# Substitutions in a nanobody against a phage protein

The target is a phage protein: MKHKLLKIANDLNTLIIYSKENVECSFETGVCEDEVILFFHHYSDEYNTEVKNILFAEYHTSEALHDKFELAKKVIKGECLIDE

The starting nanobody, numbered sequentially like the target: QVQLVESGGGLVQAGGSLRLSCAVSGRTLYIVYMGWFRQAPGKEREFVATILTRPGNTLYADSVKGRFTISRDTAKNMVFLQMNSLKIEDTALYYCAVSNADSYSNFIRGSDVDYWGQGTQVTVSS

Computed backbone of the complex, before any changes:
């Protein structure tokens, strides 16, 4: 599972760093007691909180991680919001 | 699993102030939303305030804006609700609540909550 999370982190960070879109986002890696968790943050005035998160955790299924990853890619490309 | 313990409720006169505390323990790394809900007698449980653990943005119910402030102590893993200018209609059982980001909601509905505290009573007298 950790190797999947590492690949997701590397791929999303690459997309964020080289993005030519005017999309405000950030990425965070957390570790606690040998458990890895990833947070993708998207900032938008369309959100009531002005930010929403996509969480990638070791307890998520491979299918859930894939769906979350595909959503994050669309958001980085400016194609949708989190919840679309 | 996550455990929540509220404290700080009590009896207060209208116009007064009270500070609620919630100690959060367990596997808290994945908790993204922390907040407060309340339930007055004979009414449904309603949203009061929420704070995102990352990056710390907040949201308030209209009925409490400008009077209540939610905050965190990340080192002690606690969340607080500072209640100022209290009104009789603020009388309720106040619940600490937390959630992860899986729902993508704004954490304003009880159905968005993953873990509830037991509640602490706030009573505002005239």
């Amino acid at each position: 599972m950790k190797h999947k999370l590492l690949k997701i982190a590397n791929d999303l960070n690459t997309l964020i760093i080289y993005s030519k879109e005017n999309v405000e986002c950030s990425f965070e890696t957390g570790v606690c007691e040998d458990e890895v968790i990833l947070f993708f943050h998207h900032y938008s005035d369309e959100y009531n909180t002005e930010v929403k998160n996509i969480l990638f955790a070791e307890y998520h299924t491979s299918e859930a991680l894939h769906d979350k990853f595909e959503l994050a890619k669309k958001v980085i490309k400016g194609e949708c919001l989190i919840d679309e | 699993q996550v455990q929540l313990v509220e404290s700080g409720g009590g009896l207060v006169q209208a116009g007064g102030s009270l500070r609620l505390s919630c100690a959060v323990s367990g596997r808290t790394l994945y908790i993204v939303y922390m907040g407060w809900f309340r339930q007055a007698p004979g009414k449904e449980r309603e949203f009061v305030a929420t704070i995102l653990t990352r990056p710390g943005n907040t949201l308030y119910a209209d009925s409490v804006k400008g009077r209540f402030t939610i905050s965190r102590d990340t080192a002690k893993n606690m969340v607080f609700l500072q209640m100022n200018s209290l009104k009789i209609e603020d009388t309720a059982l106040y619940y600490c609540a937390v959630s992860n980001a899986d729902s993508y909601s704004n954490f304003i509905r009880g159905s968005d909550v993953d873990y509830w505290g037991q509640g602490t009573q706030v009573t505002v007298s005239s």

All structures and binding effects here come from computation rather than measurement.

## Around the CDR1 loop

Do Y30→I and A101→N make the binder–target association less stable? No, predicted stability is about the same, so the parent sequence stays. Isoleucine lies against target I37 and Y59 as tyrosine did, suggesting that either hydrophobic side chain can serve. In CDR3, N101 gives up alanine's faint contact with target N53 and L55.

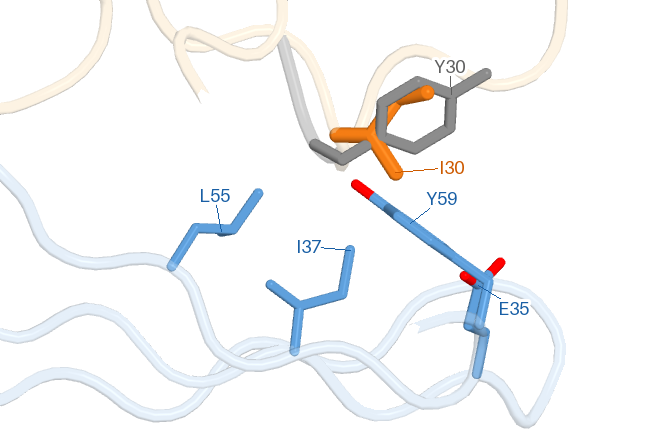
Y30→I beside target I37 and Y59, with the old side chain gray, the new one orange and target residues blue. Dashes in these pictures mark polar contacts in a single prediction; the text goes by what most predictions agree on, which may be fewer bonds.

Do L29→K and Y104→K hurt binding? No, modelled binding is essentially unchanged, and neither is kept. K29 preserves leucine's contacts with target C32 and I37, hydrogen-bonds to the C32 backbone and forms salt bridges with E33 and E35. In CDR3, K104 loses tyrosine's hydrogen bonds to target K52 and K68 and its packing with I54, L71 and I82, retaining only D83. Gain and loss may cancel.

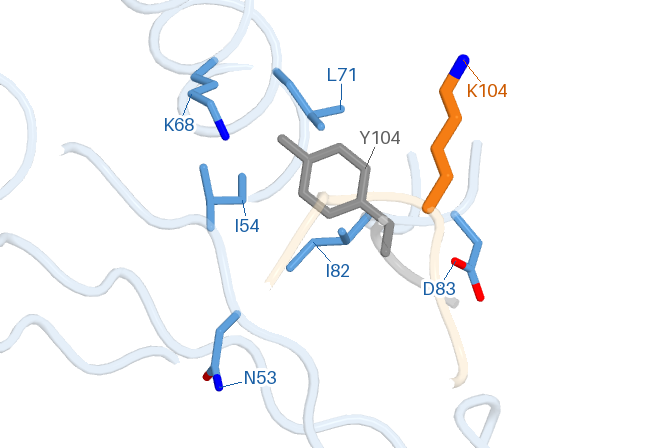
Y104→K near target I54, K68, L71, I82 and D83.

Would one anticipate weaker predicted binding with L29→F and L52→F? No, comparable binding is predicted, and the parent sequence stands. F29 extends leucine's contacts along the target strand to G30 and V31, while F52 in CDR2 meets target T49 as before. The wider coverage brings no evident benefit in this pairing.

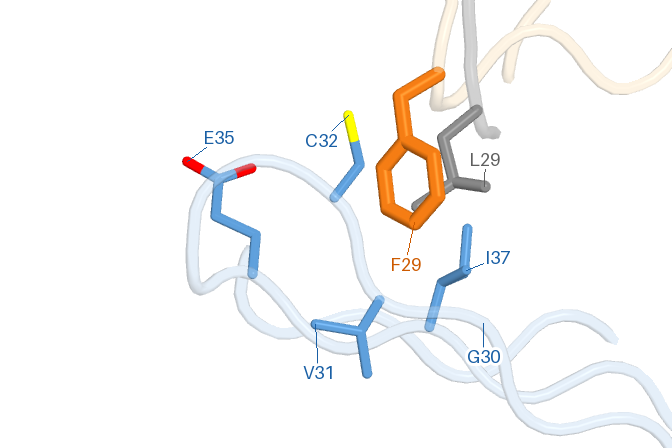
L29→F beside target G30, V31, C32 and I37.

## The CDR2 loop and its neighbors

Should we expect P55→W and N106→R to boost binding? No, expect a decline, so both are dropped. In the parent sequence, P55 rests against target V51, and N106 in CDR3 against target N48. Both replacements are bulkier and might crowd these sites, but the variant cannot be placed reliably on the target, leaving its contacts unknown.

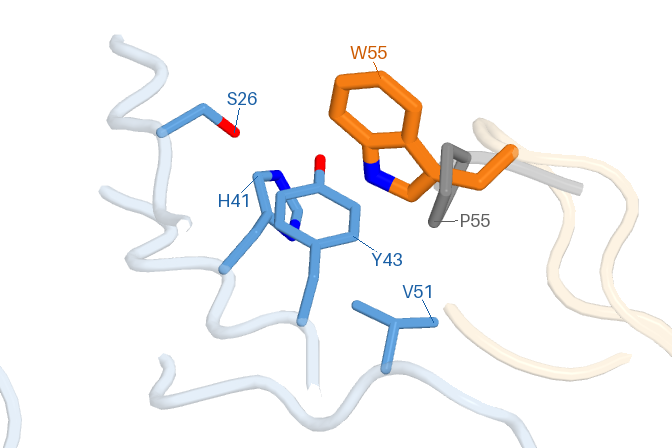
P55→W with target H41, Y43 and V51.

Does the V32→Q variant bind more tightly than the parent sequence? No, it is predicted to bind about as tightly and is set aside. This CDR1 valine only grazes target F39 and N53, whereas glutamine hydrogen-bonds to N53. Elsewhere, binder D102 gains packing with target H60 and binder L52 loses target T49. A new hydrogen bond need not bring a net gain.

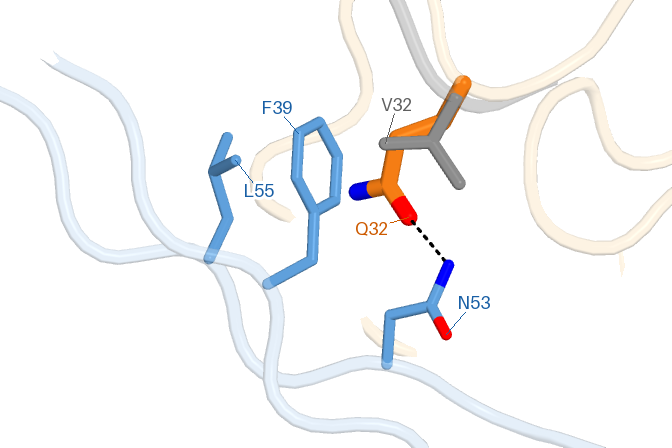
V32→Q near target F39, N53 and L55.

Do L29→S, R54→Y and N106→S destabilize the association? Yes, it is computed to be less stable, and none is retained. No trustworthy bound arrangement emerges. Serine offers less surface than L29 for target C32 and I37, and tyrosine cannot reproduce R54's salt bridge with target E28. Either could matter, as could shortening N106 beside target N48.

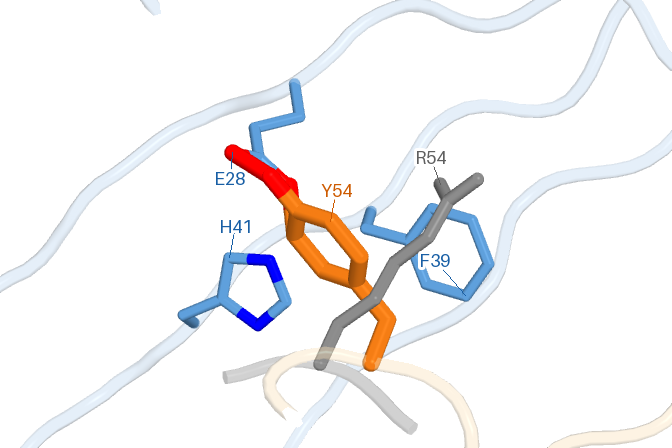
R54→Y with target E28, F39 and H41.

Do L29→F and P55→V hurt binding? No, they are predicted to help greatly, and this variant becomes the parent sequence. F29 again spans target G30, V31, C32 and I37, while V55 adds target H41 to proline's contact with V51. Binder N106 gains a hydrogen bond to target K52, although binder R54 loses its packing with target E28 and its backbone hydrogen bond to N53. Since L29→F was neutral alongside L52→F, valine may be important, but it is never tested alone.

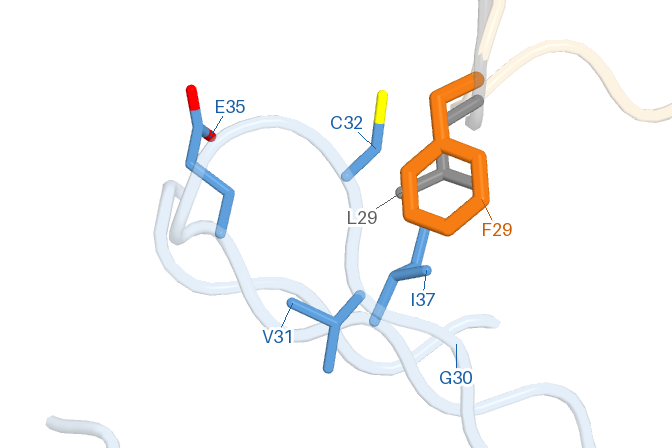
L29→F against target G30, V31, C32 and I37.

## Across the CDR1 and CDR3 loops

Would one anticipate weaker modelled binding from Y30→N, A101→G and S105→G? No, better binding is predicted, and all three carry forward. N30 gives up tyrosine's hydrogen bond to target E35 and contacts with I37 and A57, but stays against Y59 and hydrogen-bonds to it. Binder N100 and D102 lose their own hydrogen bonds to that tyrosine. The glycines make little or no target contact, so any contribution may come through CDR3's shape.

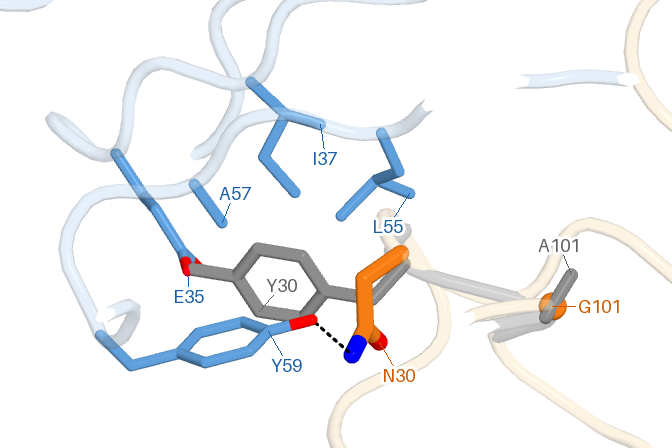
Y30→N and A101→G near target E35, I37, L55, A57 and Y59.

Should we expect a boost from F29→Q and G105→N? No, expect a steep decline, which leaves the parent sequence in place. Q29 keeps target C32 and I37 and hydrogen-bonds to E35, but loses G30 and V31. N105 skims target K52 just as glycine did. Lost ring packing or reduced backbone freedom could be responsible.

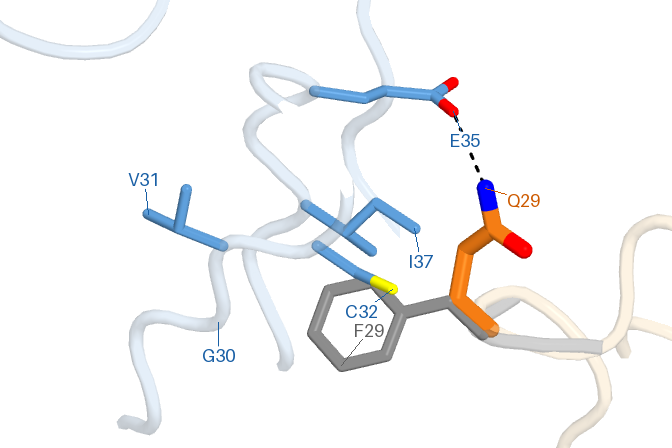
F29→Q beside target G30, V31, C32, E35 and I37.

Does the N106→D variant bind more tightly? No, about as tightly in the prediction, so asparagine stays. N106 now only brushes target N48, T49 and K52, and aspartate brushes N48 alone. The added negative charge finds no salt bridge, despite the nearby lysine.

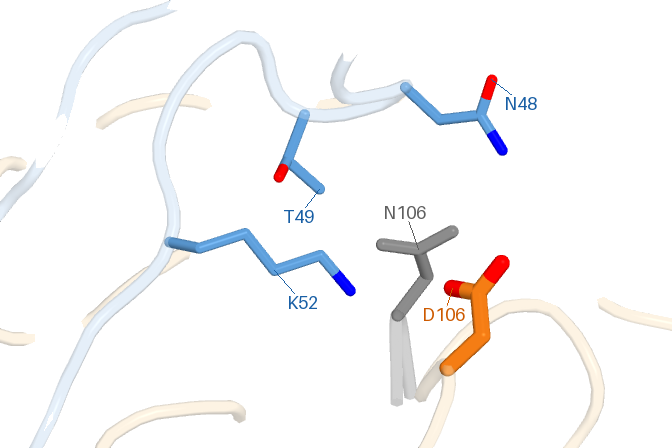
N106→D near target N48, T49 and K52.

Do R27→M and F29→Y make the association less stable? Yes, far less stable as modelled, and both are discarded. Methionine cannot form R27's salt bridge with target E35, and tyrosine adds a hydroxyl to the ring that lay along target G30 to C32. With no dependable placement of the variant, these remain possible causes only.

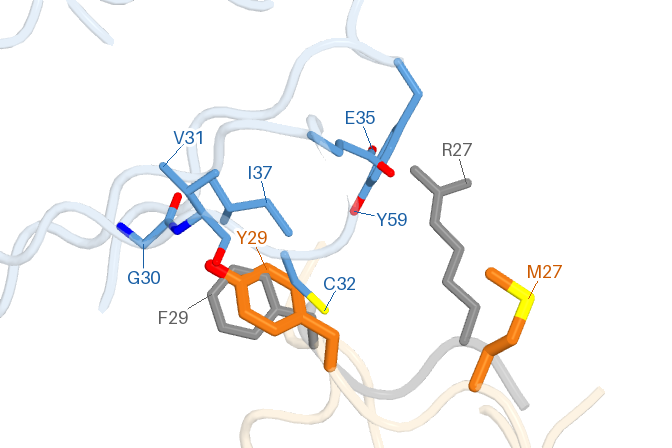
F29→Y and R27→M with target G30, V31, C32, E35, I37 and Y59.

Do N30→I and N57→S hurt binding? Yes, predicted binding suffers badly, so the parent sequence holds. I30 touches target I37 but abandons the hydrogen bond and packing with Y59. In CDR2, S57 keeps the hydrogen bond to the target's T49 backbone but no longer reaches V51. Isoleucine was tolerated earlier, when it still touched target Y59, so its effect may depend on context, or S57 may carry the cost.

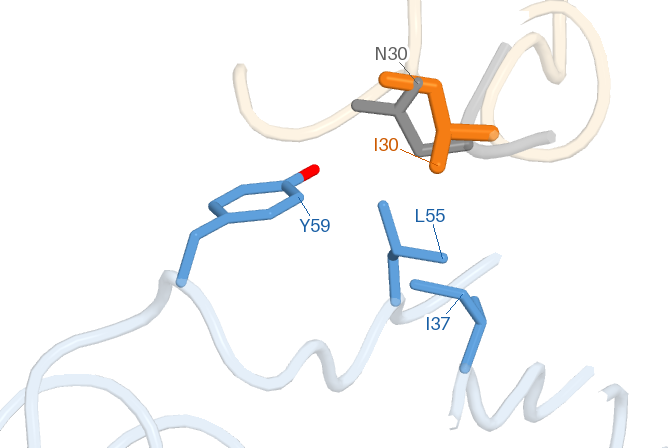
N30→I near target I37, L55 and Y59.

Would one expect the N106→S variant to bind less well? No, better binding is expected, and it becomes the parent sequence. Serine replaces asparagine's glancing contacts with a hydrogen bond to target N48, plausibly because its short side chain puts the hydroxyl at a suitable distance. Here it acts alone, which suggests that its earlier setback arose from its companions or that different background.

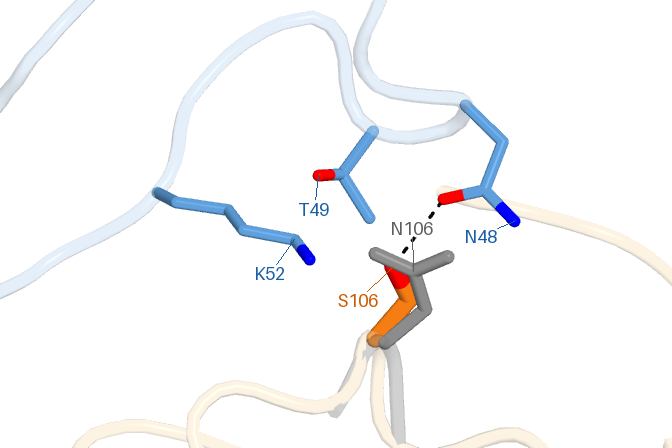
N106→S near target N48, T49 and K52.

## Along the target's strand and loop from H41 to N53

Should we expect L52→Y and V55→L to boost binding? No, expect a large decline, and neither is adopted. Y52 leaves target T49 for H41, V51 and N53, hydrogen-bonding to H41, while L55 shifts from H41 to Y43 and V51. Binder F29 trades target V31 for F39, binder V32 loses target N53, and binder N57 loses target V51. The larger side chains seem to unsettle the surrounding fit.

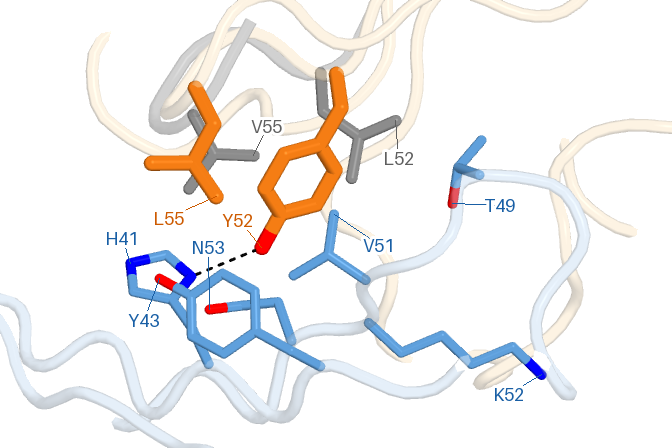
L52→Y and V55→L among target H41, Y43, T49, V51 and N53.

Does the variant with F29→Q, Y33→I and L59→A bind more tightly? No, it is predicted to bind far less tightly and is dropped. Q29 again loses target G30 and V31 while hydrogen-bonding to E35. I33 loses tyrosine's light touch on target K52, A59 still meets target N48 and T49, and binder R109 loses its salt bridge with target E84. Both Q29 variants fare poorly, casting suspicion on glutamine without isolating it.

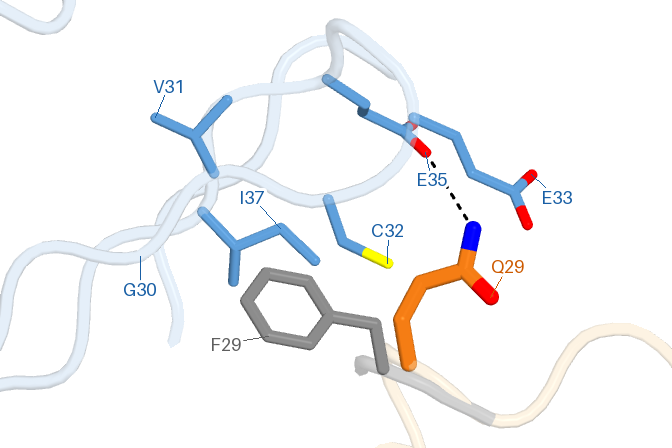
F29→Q beside target G30, V31, C32, E35 and I37.

## Toward the target's C-terminus and the N48 loop

Does S103→R destabilize the association? No, computed stability is about the same, and serine remains. Either residue at this CDR3 position makes only marginal contact with target E84. Opposite charges could attract, but no salt bridge forms.

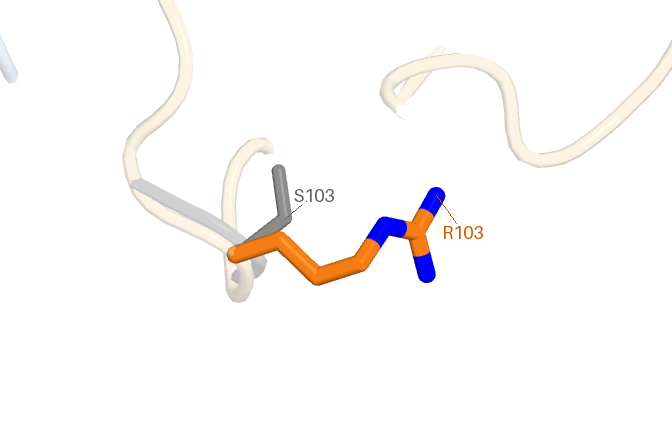
S103→R, with no target residue close enough to be drawn.

Do L59→S and G105→S hurt binding? Yes, they weaken predicted binding and are not kept. Leucine in CDR2 nestles against target N48 and T49, which the smaller serine hardly reaches. S105 stays peripheral, keeping glycine's faint contact with target E84 but not K52. Lost packing is a plausible cause, though CDR3 may also prefer glycine.

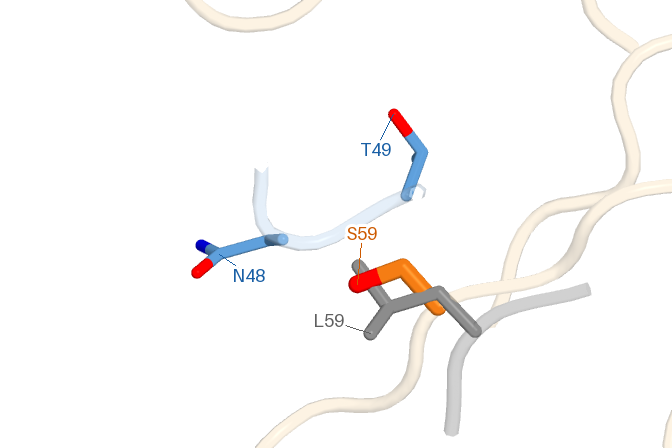
L59→S beside target N48 and T49.

Would one anticipate weaker computed binding with V55→I and S106→R? Yes, binding is predicted to be much weaker, so the parent sequence is unchanged. I55 retains target H41 and adds Y43 and V51. R106 exchanges the hydrogen bond to target N48 for a salt bridge with D83, but brings its positive charge close to target K52. Binder R109 also loses its salt bridge with target E84. Repulsion or crowding may outweigh the new contacts.

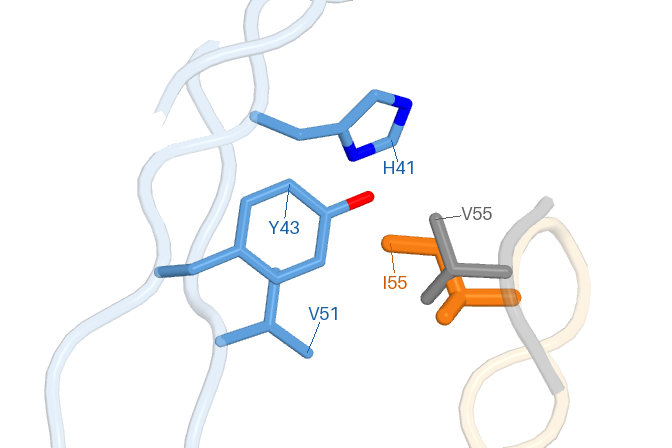
V55→I near target H41, Y43 and V51.

## The interface as a whole

The best design carries L29→F, Y30→N, P55→V, A101→G, S105→G and N106→S, and is predicted to bind far better than the start, with a confidently modelled interface.

Its sequence is: QVQLVESGGGLVQAGGSLRLSCAVSGRTFNIVYMGWFRQAPGKEREFVATILTRVGNTLYADSVKGRFTISRDTAKNMVFLQMNSLKIEDTALYYCAVSNGDSYGSFIRGSDVDYWGQGTQVTVSS

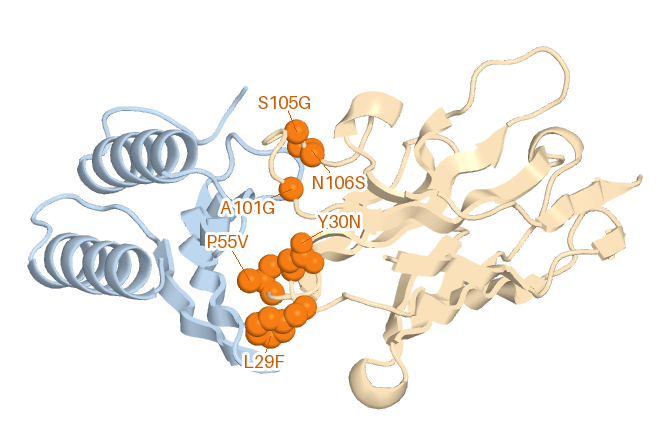
The final complex, with the target pale blue, the binder pale orange and side chains that differ from the start as orange spheres.

In CDR1, the predictions favor phenylalanine at 29 over target G30 to C32 and I37, a hydrogen-bonding asparagine at 30 for target Y59, and arginine at 27 for target E35. In CDR2, they favor arginine at 54 for target E28, compact valine at 55 against target H41, and L52, N57 and L59 along target N48 to V51. Most of these preferences are inferred from combined substitutions.

In CDR3, the best-isolated preference is a small hydroxyl side chain at 106 for target N48, with glycines at 101 and 105 favored less certainly. Binder D102 and R109 pair with target K68 and E84. Binder Y104 covers target I54, L71 and I82, though lysine there is tolerated alongside K29.

The predictions argue against glutamine at 29, anything larger than valine at 55, arginine at 106 and shortening L59, although each of these is tested only in combination. Extra contacts or charges alone do not reliably improve modelled binding.